# Fitting a nanobody to a YcfA-like protein

How does a binder grip a surface that mixes greasy side chains with polar groups and exposed backbone? This site on a YcfA-like protein presents aromatic and aliphatic residues across strands and loops. Covering them releases water, but any polar group buried along the way needs a new hydrogen-bond partner.

Target sequence: MHKLSPVSRRELIRKLRGLGAVGPFQGKRHQYMVRGIDTIIIPNPHHGDEIGVDLLSKILRDGGISREEWFSAD

Starting nanobody: EVQLVESGGGLVQPGRSLTLSCAASGSTISLYIMGWYRQAPGKQRELVAAIDGDDTAYADSVKGRFTISRDNAKNSIYLQMNSLRPEDTALYYCARLSPGLPSLIYWGQGTQVTVSS

This is the structural model for those sequences.
């Protein structure tokens, strides 16, 4: 079983696009992407900060993305 | 009751254009994320384009060729499809999305687009 690792915001968006998400869209507080019928909030961490594992896990759940799919994405 | 009715599909040659329309009733669609989806035989339905307010986004496979738009007075969205390719052949659906509430998502019946020589 592969462990989730922190990712940059750029890498998150790139992988989500490979998994069929469109966006990002500008929301009031946060940008979001749409994958299938799901909306996924895209964090905007401080410069240089990565998106941590707990937040990434929530993002994958919100997007209906399995860990297998995530690790298979470019 | 929310109803979405797609129209504008047809058979066209590669390189040609079509405009799809989706007319809504029972809901003011300008308040929602609206999307165009397509499903080719034997494939999963995929999101092609989405619109939220004035903001739009596209799948990479159609970027630069397709344009989603909305006309609030007609309570309708449109998909302008230019430079059509055989791989764009699919049943096209519009949908009104409901973030986090899948039972509140409404789908049209679909309109067929066939791109063939």
């Amino acid at each position: 079983m592969h462990k989730l690792s922190p990712v940059s915001r750029r890498e998150l968006i790139r992988k989500l696009r490979g998994l069929g998400a469109v966006g990002p869209f500008q929301g009031k507080r946060h940008q979001y992407m749409v994958r299938g019928i799901d909306t996924i909030i895209i964090p905007n961490p401080h410069h240089g900060d990565e998106i941590g594992v707990d937040l990434l896990s929530k993002i994958l759940r919100d997007g209906g993305i399995s860990r297998e799919e995530w690790f298979s994405a470019d | 009751e929310v109803q979405l009715v797609e129209s504008g599909g047809g058979l066209v040659q590669p390189g040609r254009s079509l405009t799809l329309s989706c007319a809504a009733s029972g809901s003011t669609i300008s308040l929602y994320i609206m999307g165009w989806y397509r499903q080719a035989p034997g494939k999963q339905r995929e999101l092609v384009a989405a619109i939220d307010g004035d903001d739009t986004a596209y799948a990479d496979s159609v970027k630069g060729r397709f344009t989603i738009s909305r006309d609030n007075a007609k309570n309708s969205i449109y998909l302008q499809m230019n430079s059509l390719r055989p791989e764009d052949t699919a049943l096209y659906y519009c949908a009104r999305l409901s973030p986090g509430l899948p039972s509140l998502i409404y789908w049209g019946q679909g309109t067929q687009v066939t791109v063939s020589s």

All structures and binding changes here come from computation, not from lab measurements. Numbering is sequential along each chain and follows no antibody scheme.

At the start, the binder's CDR2 loop sets A50, D55 and A57 against target F25, while binder I33 and D52 meet target Y32. Framework residues Y37, L47 and W107 cover target V22, V34, G36 and I37. From CDR3, P99 touches target T39 and I105 touches target I37. Each round makes substitutions in the working design, the best binder so far.

## Round 1: D52W+T56F+Y58W

If D52W+T56F+Y58W is made, binding is predicted to suffer. Binder D52 hydrogen-bonds to target Y32, and tryptophan trades that bond for packing across target F25, Q26, G27 and Y32. The other two positions still only graze the target. The pose shifts, and binder P99 leaves target T39. The combined bulk may be hard to accommodate, but no single substitution can be blamed. The starting design stays.

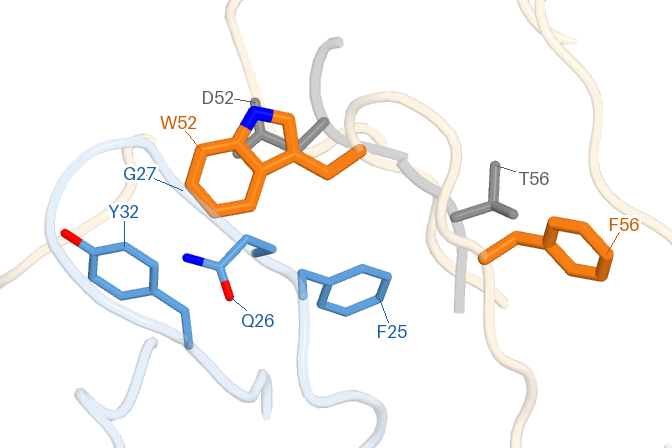
D52W and T56F near target F25, Q26, G27 and Y32, with old side chains gray, new ones orange and target residues blue. In every panel, a dashed line is a polar contact in that particular model; the text follows the consensus of the predictions, so the two can differ.

## Round 2: D55N+T56V

The predicted effect of D55N+T56V on binding is strongly negative. Binder D55 normally rests on target F25 and hydrogen-bonds to the backbone of target Q26, while its neighbour T56 only brushes F25. The variant cannot be placed reliably, so contacts cannot explain the loss. It is dropped.

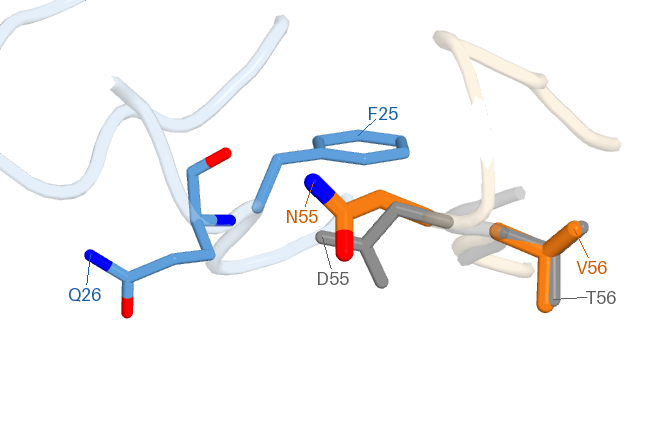
D55N and T56V overlaid on the earlier pose, beside target F25 and Q26.

## Round 3: Y32H+D52F

With Y32H+D52F introduced, predicted affinity rises. The binder's own position 32, in CDR1, makes no steady contact as either residue. Binder F52 gives up the hydrogen bond to target Y32 and spreads over target F25, Q26, G27 and Y32, while binder I33 and L97 gain contact with target V34. A flat, nonpolar ring plausibly suits this aromatic patch. Both substitutions enter the working design.

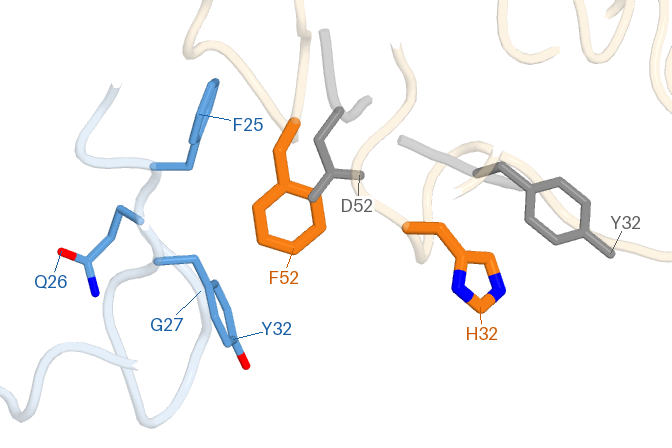
D52F and Y32H with target F25, Q26, G27 and Y32.

## Round 4: F52D

Once F52D is in place, the binder is expected to hold the target far more loosely. Aspartate recovers the hydrogen bond to target Y32 and still touches F25, but loses target Q26 and G27. This reversion isolates position 52 and suggests that broad packing is worth more here than the polar bond. F52 stays.

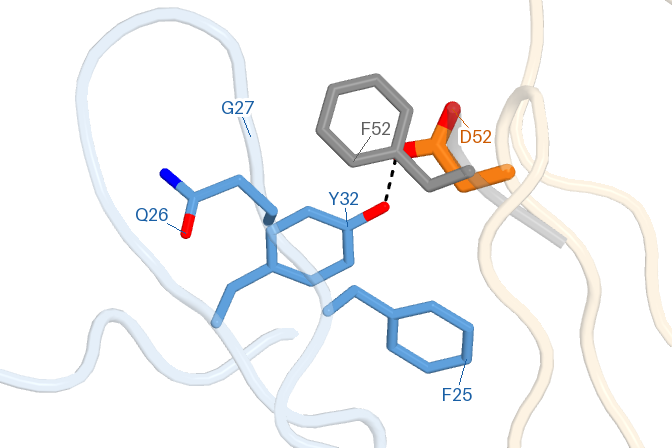
F52D beside target F25, Q26, G27 and Y32.

## Round 5: F52D+T56I+S103G

For F52D+T56I+S103G, the prediction is a much worse binder. No trustworthy pose emerges. Binder T56 and S103 were only skimming the target, so losing the F52 ring is the likeliest cause, given round 4. None of these is kept.

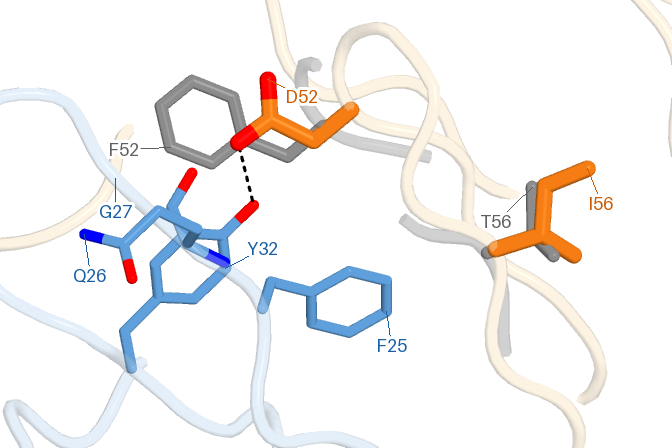
F52D and T56I with target F25, Q26, G27 and Y32.

## Round 6: P99I+G100K+L101K

The P99I+G100K+L101K variant is modelled as a better binder than the working design. In CDR3, P99 lay against target Y32 and T39, whereas isoleucine meets target Y32 and I41. Binder S98 also gains a backbone hydrogen bond to target T39. Neither lysine makes a lasting contact. Replacing proline and glycine may let the loop settle differently, though credit cannot be divided. All three carry forward.

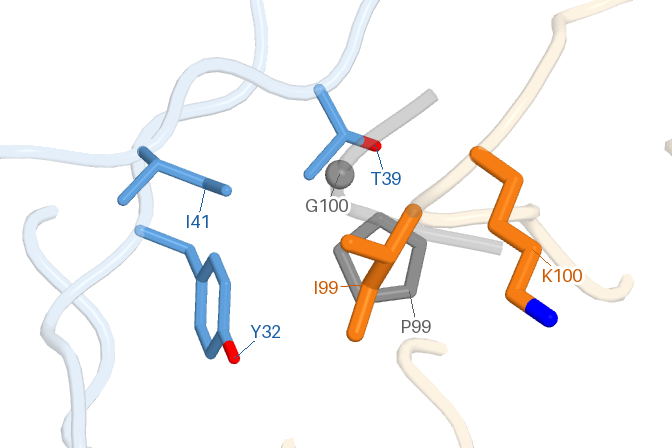
P99I and G100K near target Y32, T39 and I41.

## Round 7: F52D+I99P+I105T

If F52D+I99P+I105T is made, predicted binding is essentially untouched. Binder position 52 again swaps broad packing for a hydrogen bond, P99 returns to target T39, and T105 touches target I37 as isoleucine did. After round 4 this is surprising, and the contacts do not explain why aspartate is tolerated here. The working design is unchanged.

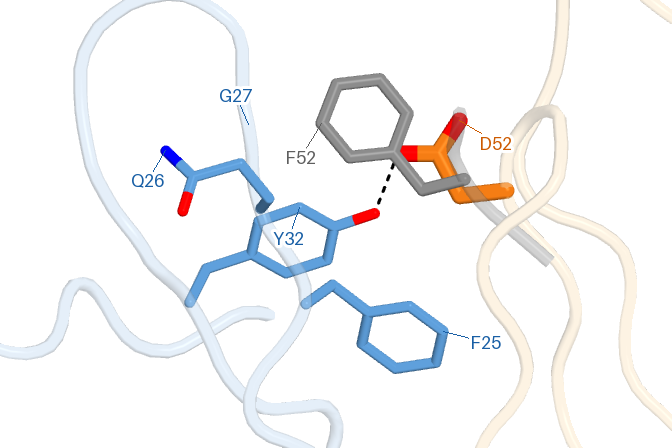
F52D against target F25, Q26, G27 and Y32.

## Round 8: A57G

The computed effect of A57G on binding is positive. The alanine methyl in CDR2 pressed on target V22 and F25, and glycine hardly reaches either. The backbone bond from binder S98 disappears too, so added contact cannot explain the gain. Perhaps glycine relieves crowding or permits a more comfortable backbone shape. G57 joins the working design.

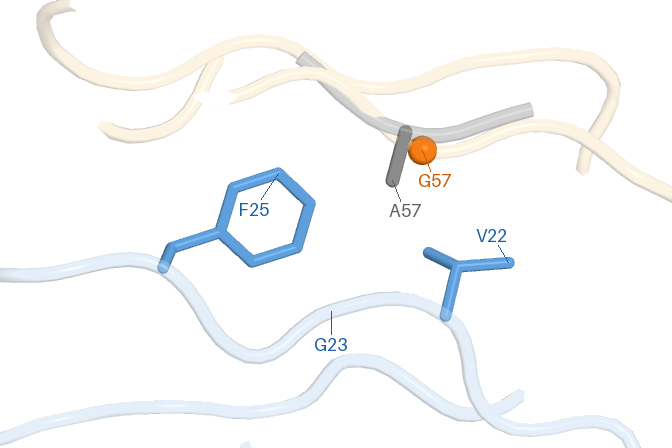
A57G beside target V22, G23 and F25.

## Round 9: D55R+I105M

With D55R+I105M introduced, modelled affinity falls. Arginine stays on target F25, but the hydrogen bond moves from the backbone of target Q26 to that of P24. Methionine keeps the contact with target I37. Both new side chains are more flexible and may cost more to immobilize, although their effects are not separated. Neither is retained.

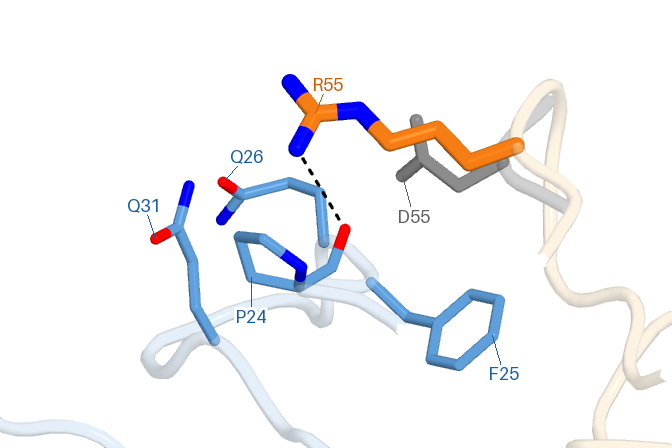
D55R with target P24, F25, Q26 and Q31.

## Round 10: F52I

Once F52I is made, the binder is predicted to bind more loosely. Isoleucine reaches target F25, G27 and Y32 but misses Q26, and binder I33 loses target V34. Hydrophobicity alone seems insufficient: a branched side chain probably covers this patch less well than a flat ring. F52 remains.

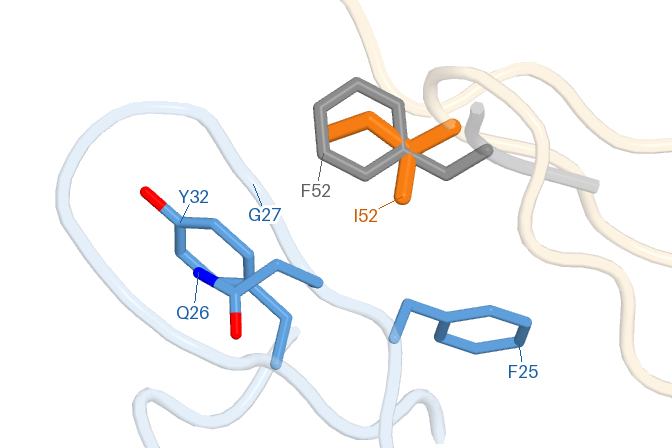
F52I among target F25, Q26, G27 and Y32.

## Round 11: F52D+T56I+S103G

On the present working design, F52D+T56I+S103G again yields a far worse predicted binder. This time there is a pose to read. Aspartate bonds to target Y32 but leaves Q26 and G27 uncovered, while binder positions 56 and 103 contribute little contact before or after. That points once more to the missing ring, and the variant is set aside.

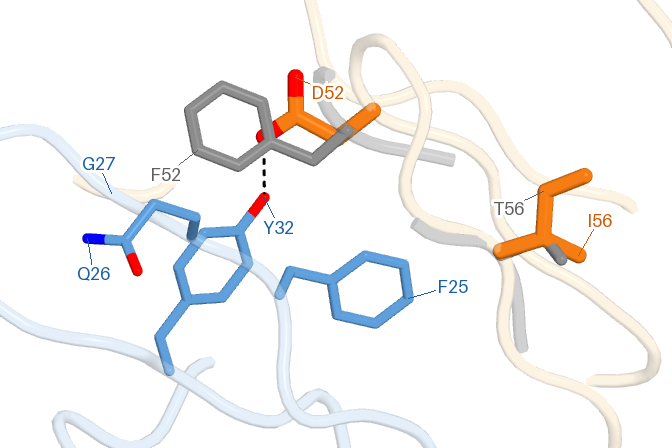
F52D and T56I near target F25, Q26, G27 and Y32.

## Round 12: I33L+I99M

The I33L+I99M variant is predicted to bind about as well as the working design. In CDR1, leucine keeps target V34 and exchanges target Y32 for F25. Binder I99 by now rests on target Y32 and T39. Methionine keeps only the former, but binder S98 regains its backbone bond to T39. These trades may cancel, and both isoleucines stay.

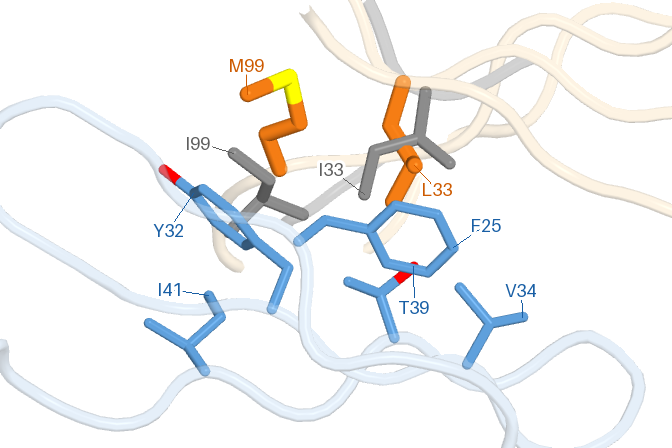
I33L and I99M with target F25, Y32, V34, T39 and I41.

## Round 13: I33V+F52D

If I33V+F52D is made, binding is expected to be badly compromised. The shorter valine loses target V34 and scarcely reaches target Y32, while aspartate offers only its hydrogen bond to that tyrosine. Shrinking both side chains probably strips much of the cover from one patch. Neither is kept.

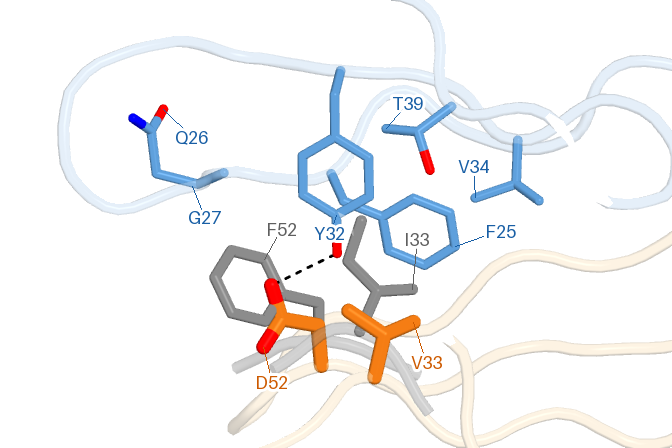
F52D and I33V with target F25, Q26, G27, Y32, V34 and T39.

## Round 14: A50W+D55I

The modelled effect of A50W+D55I on binding is severely negative. Both original residues lie against target F25. Tryptophan adds considerable bulk, and an isoleucine side chain cannot hydrogen-bond to target Q26. Either could matter, but there is no dependable pose to check. The pair is discarded.

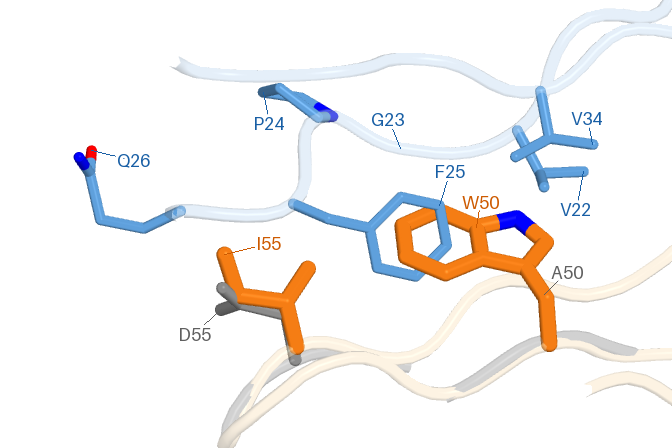
A50W and D55I overlaid on the earlier pose, near target V22, F25, Q26 and V34.

## Round 15: D55N+Y58I

With D55N+Y58I introduced, predicted affinity holds steady. Asparagine preserves both the packing against target F25 and the bond to the Q26 backbone, and binder position 58 still just grazes target V22. The negative charge at 55 therefore looks dispensable here, hinting that round 2 reflected T56V or the earlier background. The working design stands.

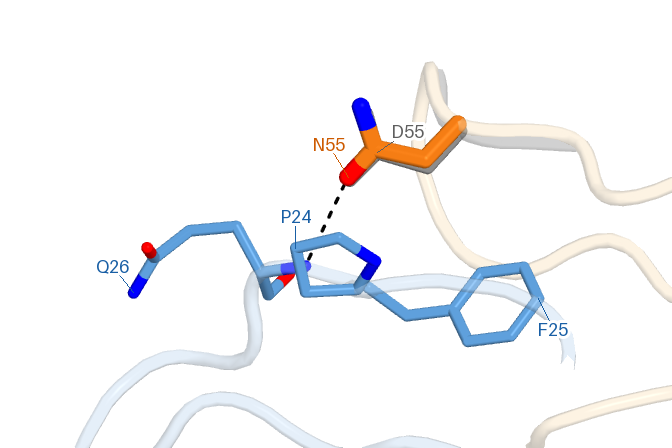
D55N beside target P24, F25 and Q26.

## Round 16: A50W

Once A50W alone is in place, the computed grip on the target is far looser. The complex has no reliable arrangement, as in round 14, and this time the tryptophan is isolated. Alanine already touches target F25, so there is probably no room for a large ring. A50 stays.

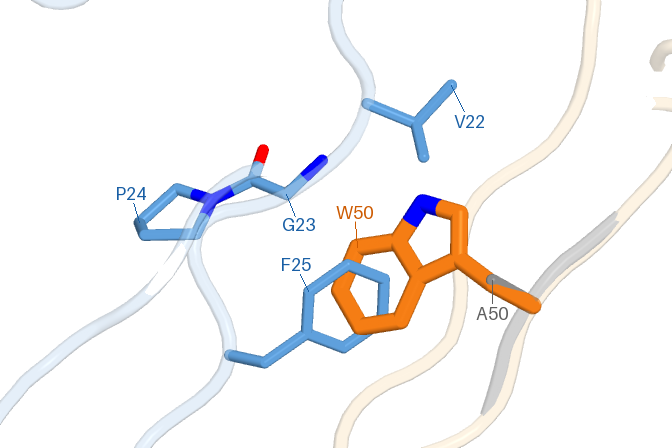
A50W overlaid on the earlier pose, with target V22, G23, P24 and F25.

## Round 17: A59L+I105F

For A59L+I105F, the prediction is a worse binder. Alanine only brushed target V22, whereas leucine reaches target G20, and phenylalanine keeps the contact with target I37. Elsewhere, binder I33 loses target Y32 and V34, and binder K63 approaches the like-charged target R17. The larger side chains may nudge the binder off its central contacts. Neither carries forward.

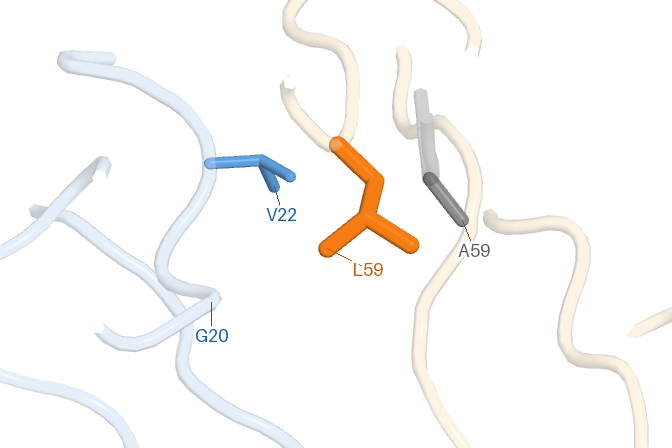
A59L near target G20 and V22.

## Round 18: Y58W+P102R+I105L

The Y58W+P102R+I105L variant is modelled as a weaker binder than the working design. Binder positions 102 and 105 remain on target I37, arginine adds a salt bridge to target D38, and position 58 stays marginal. The contacts do not explain the decline, though salt bridges often fail to repay the cost of taking charges out of water. The variant is dropped.

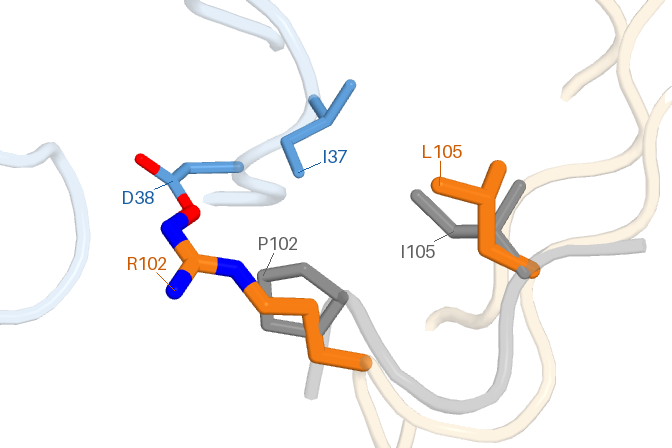
P102R and I105L beside target I37 and D38.

## Round 19: I33F+G57S+L97V

If I33F+G57S+L97V is made, predicted binding deteriorates sharply. Binder I33 and L97 both lay against target V34, and one grows while the other shrinks. Serine also restores a side chain where removing one helped. Without a credible pose, the cause remains unresolved, and the working design is retained.

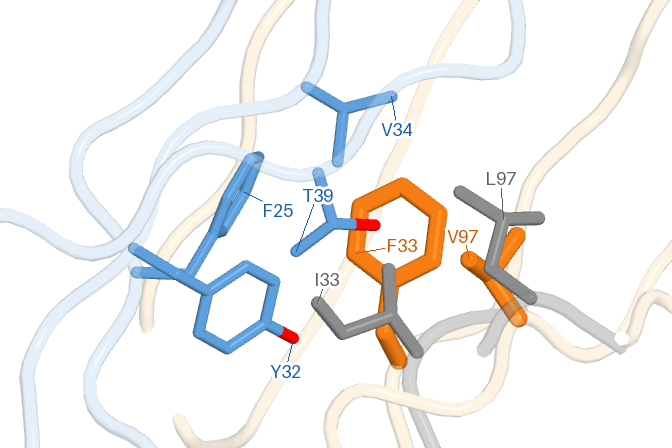
I33F and L97V with target F25, Y32, V34 and T39.

## The resulting design

The best design is the one reached in round 8, carrying Y32H+D52F+A57G+P99I+G100K+L101K. Its interface is confidently modelled, and it is predicted to bind far better than the start.

Final sequence: EVQLVESGGGLVQPGRSLTLSCAASGSTISLHIMGWYRQAPGKQRELVAAIFGDDTGYADSVKGRFTISRDNAKNSIYLQMNSLRPEDTALYYCARLSIKKPSLIYWGQGTQVTVSS

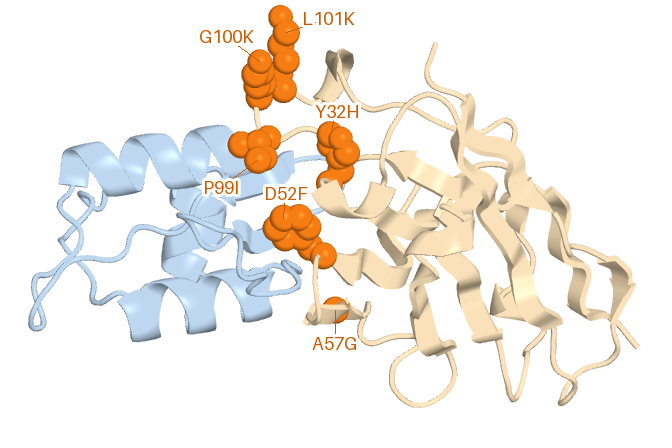
The final complex, with the target pale blue, the binder pale orange and side chains that differ from the start as orange spheres.

## What this target wants

The predictions favor close, mostly nonpolar cover of target F25, Y32, V34 and I37. The clearest preference is phenylalanine at binder position 52, spanning target F25, Q26, G27 and Y32. It beats isoleucine and aspartate in single substitutions, although one combination tolerates aspartate. Nearby, small residues do best, with alanine at 50 and glycine at 57. Position 55 suits a short polar side chain that bonds to the target Q26 backbone: aspartate or, in one background, asparagine.

Medium-sized aliphatic residues at binder positions 33, 97 and 99 cover target Y32, V34 and T39, though I99 is supported only as part of a group. Binder P102, I105 and W107 surround target I37. Framework Y37 bonds to the target G36 backbone and L47 covers target V22 and V34, but neither is tested by substitution.

The predictions argue against tryptophan at 50 and against losing the ring at 52. More tentatively, they disfavor combinations that add bulk at the marginal positions 56, 58 and 59, or place arginine at 55 or 102, even when a new contact appears.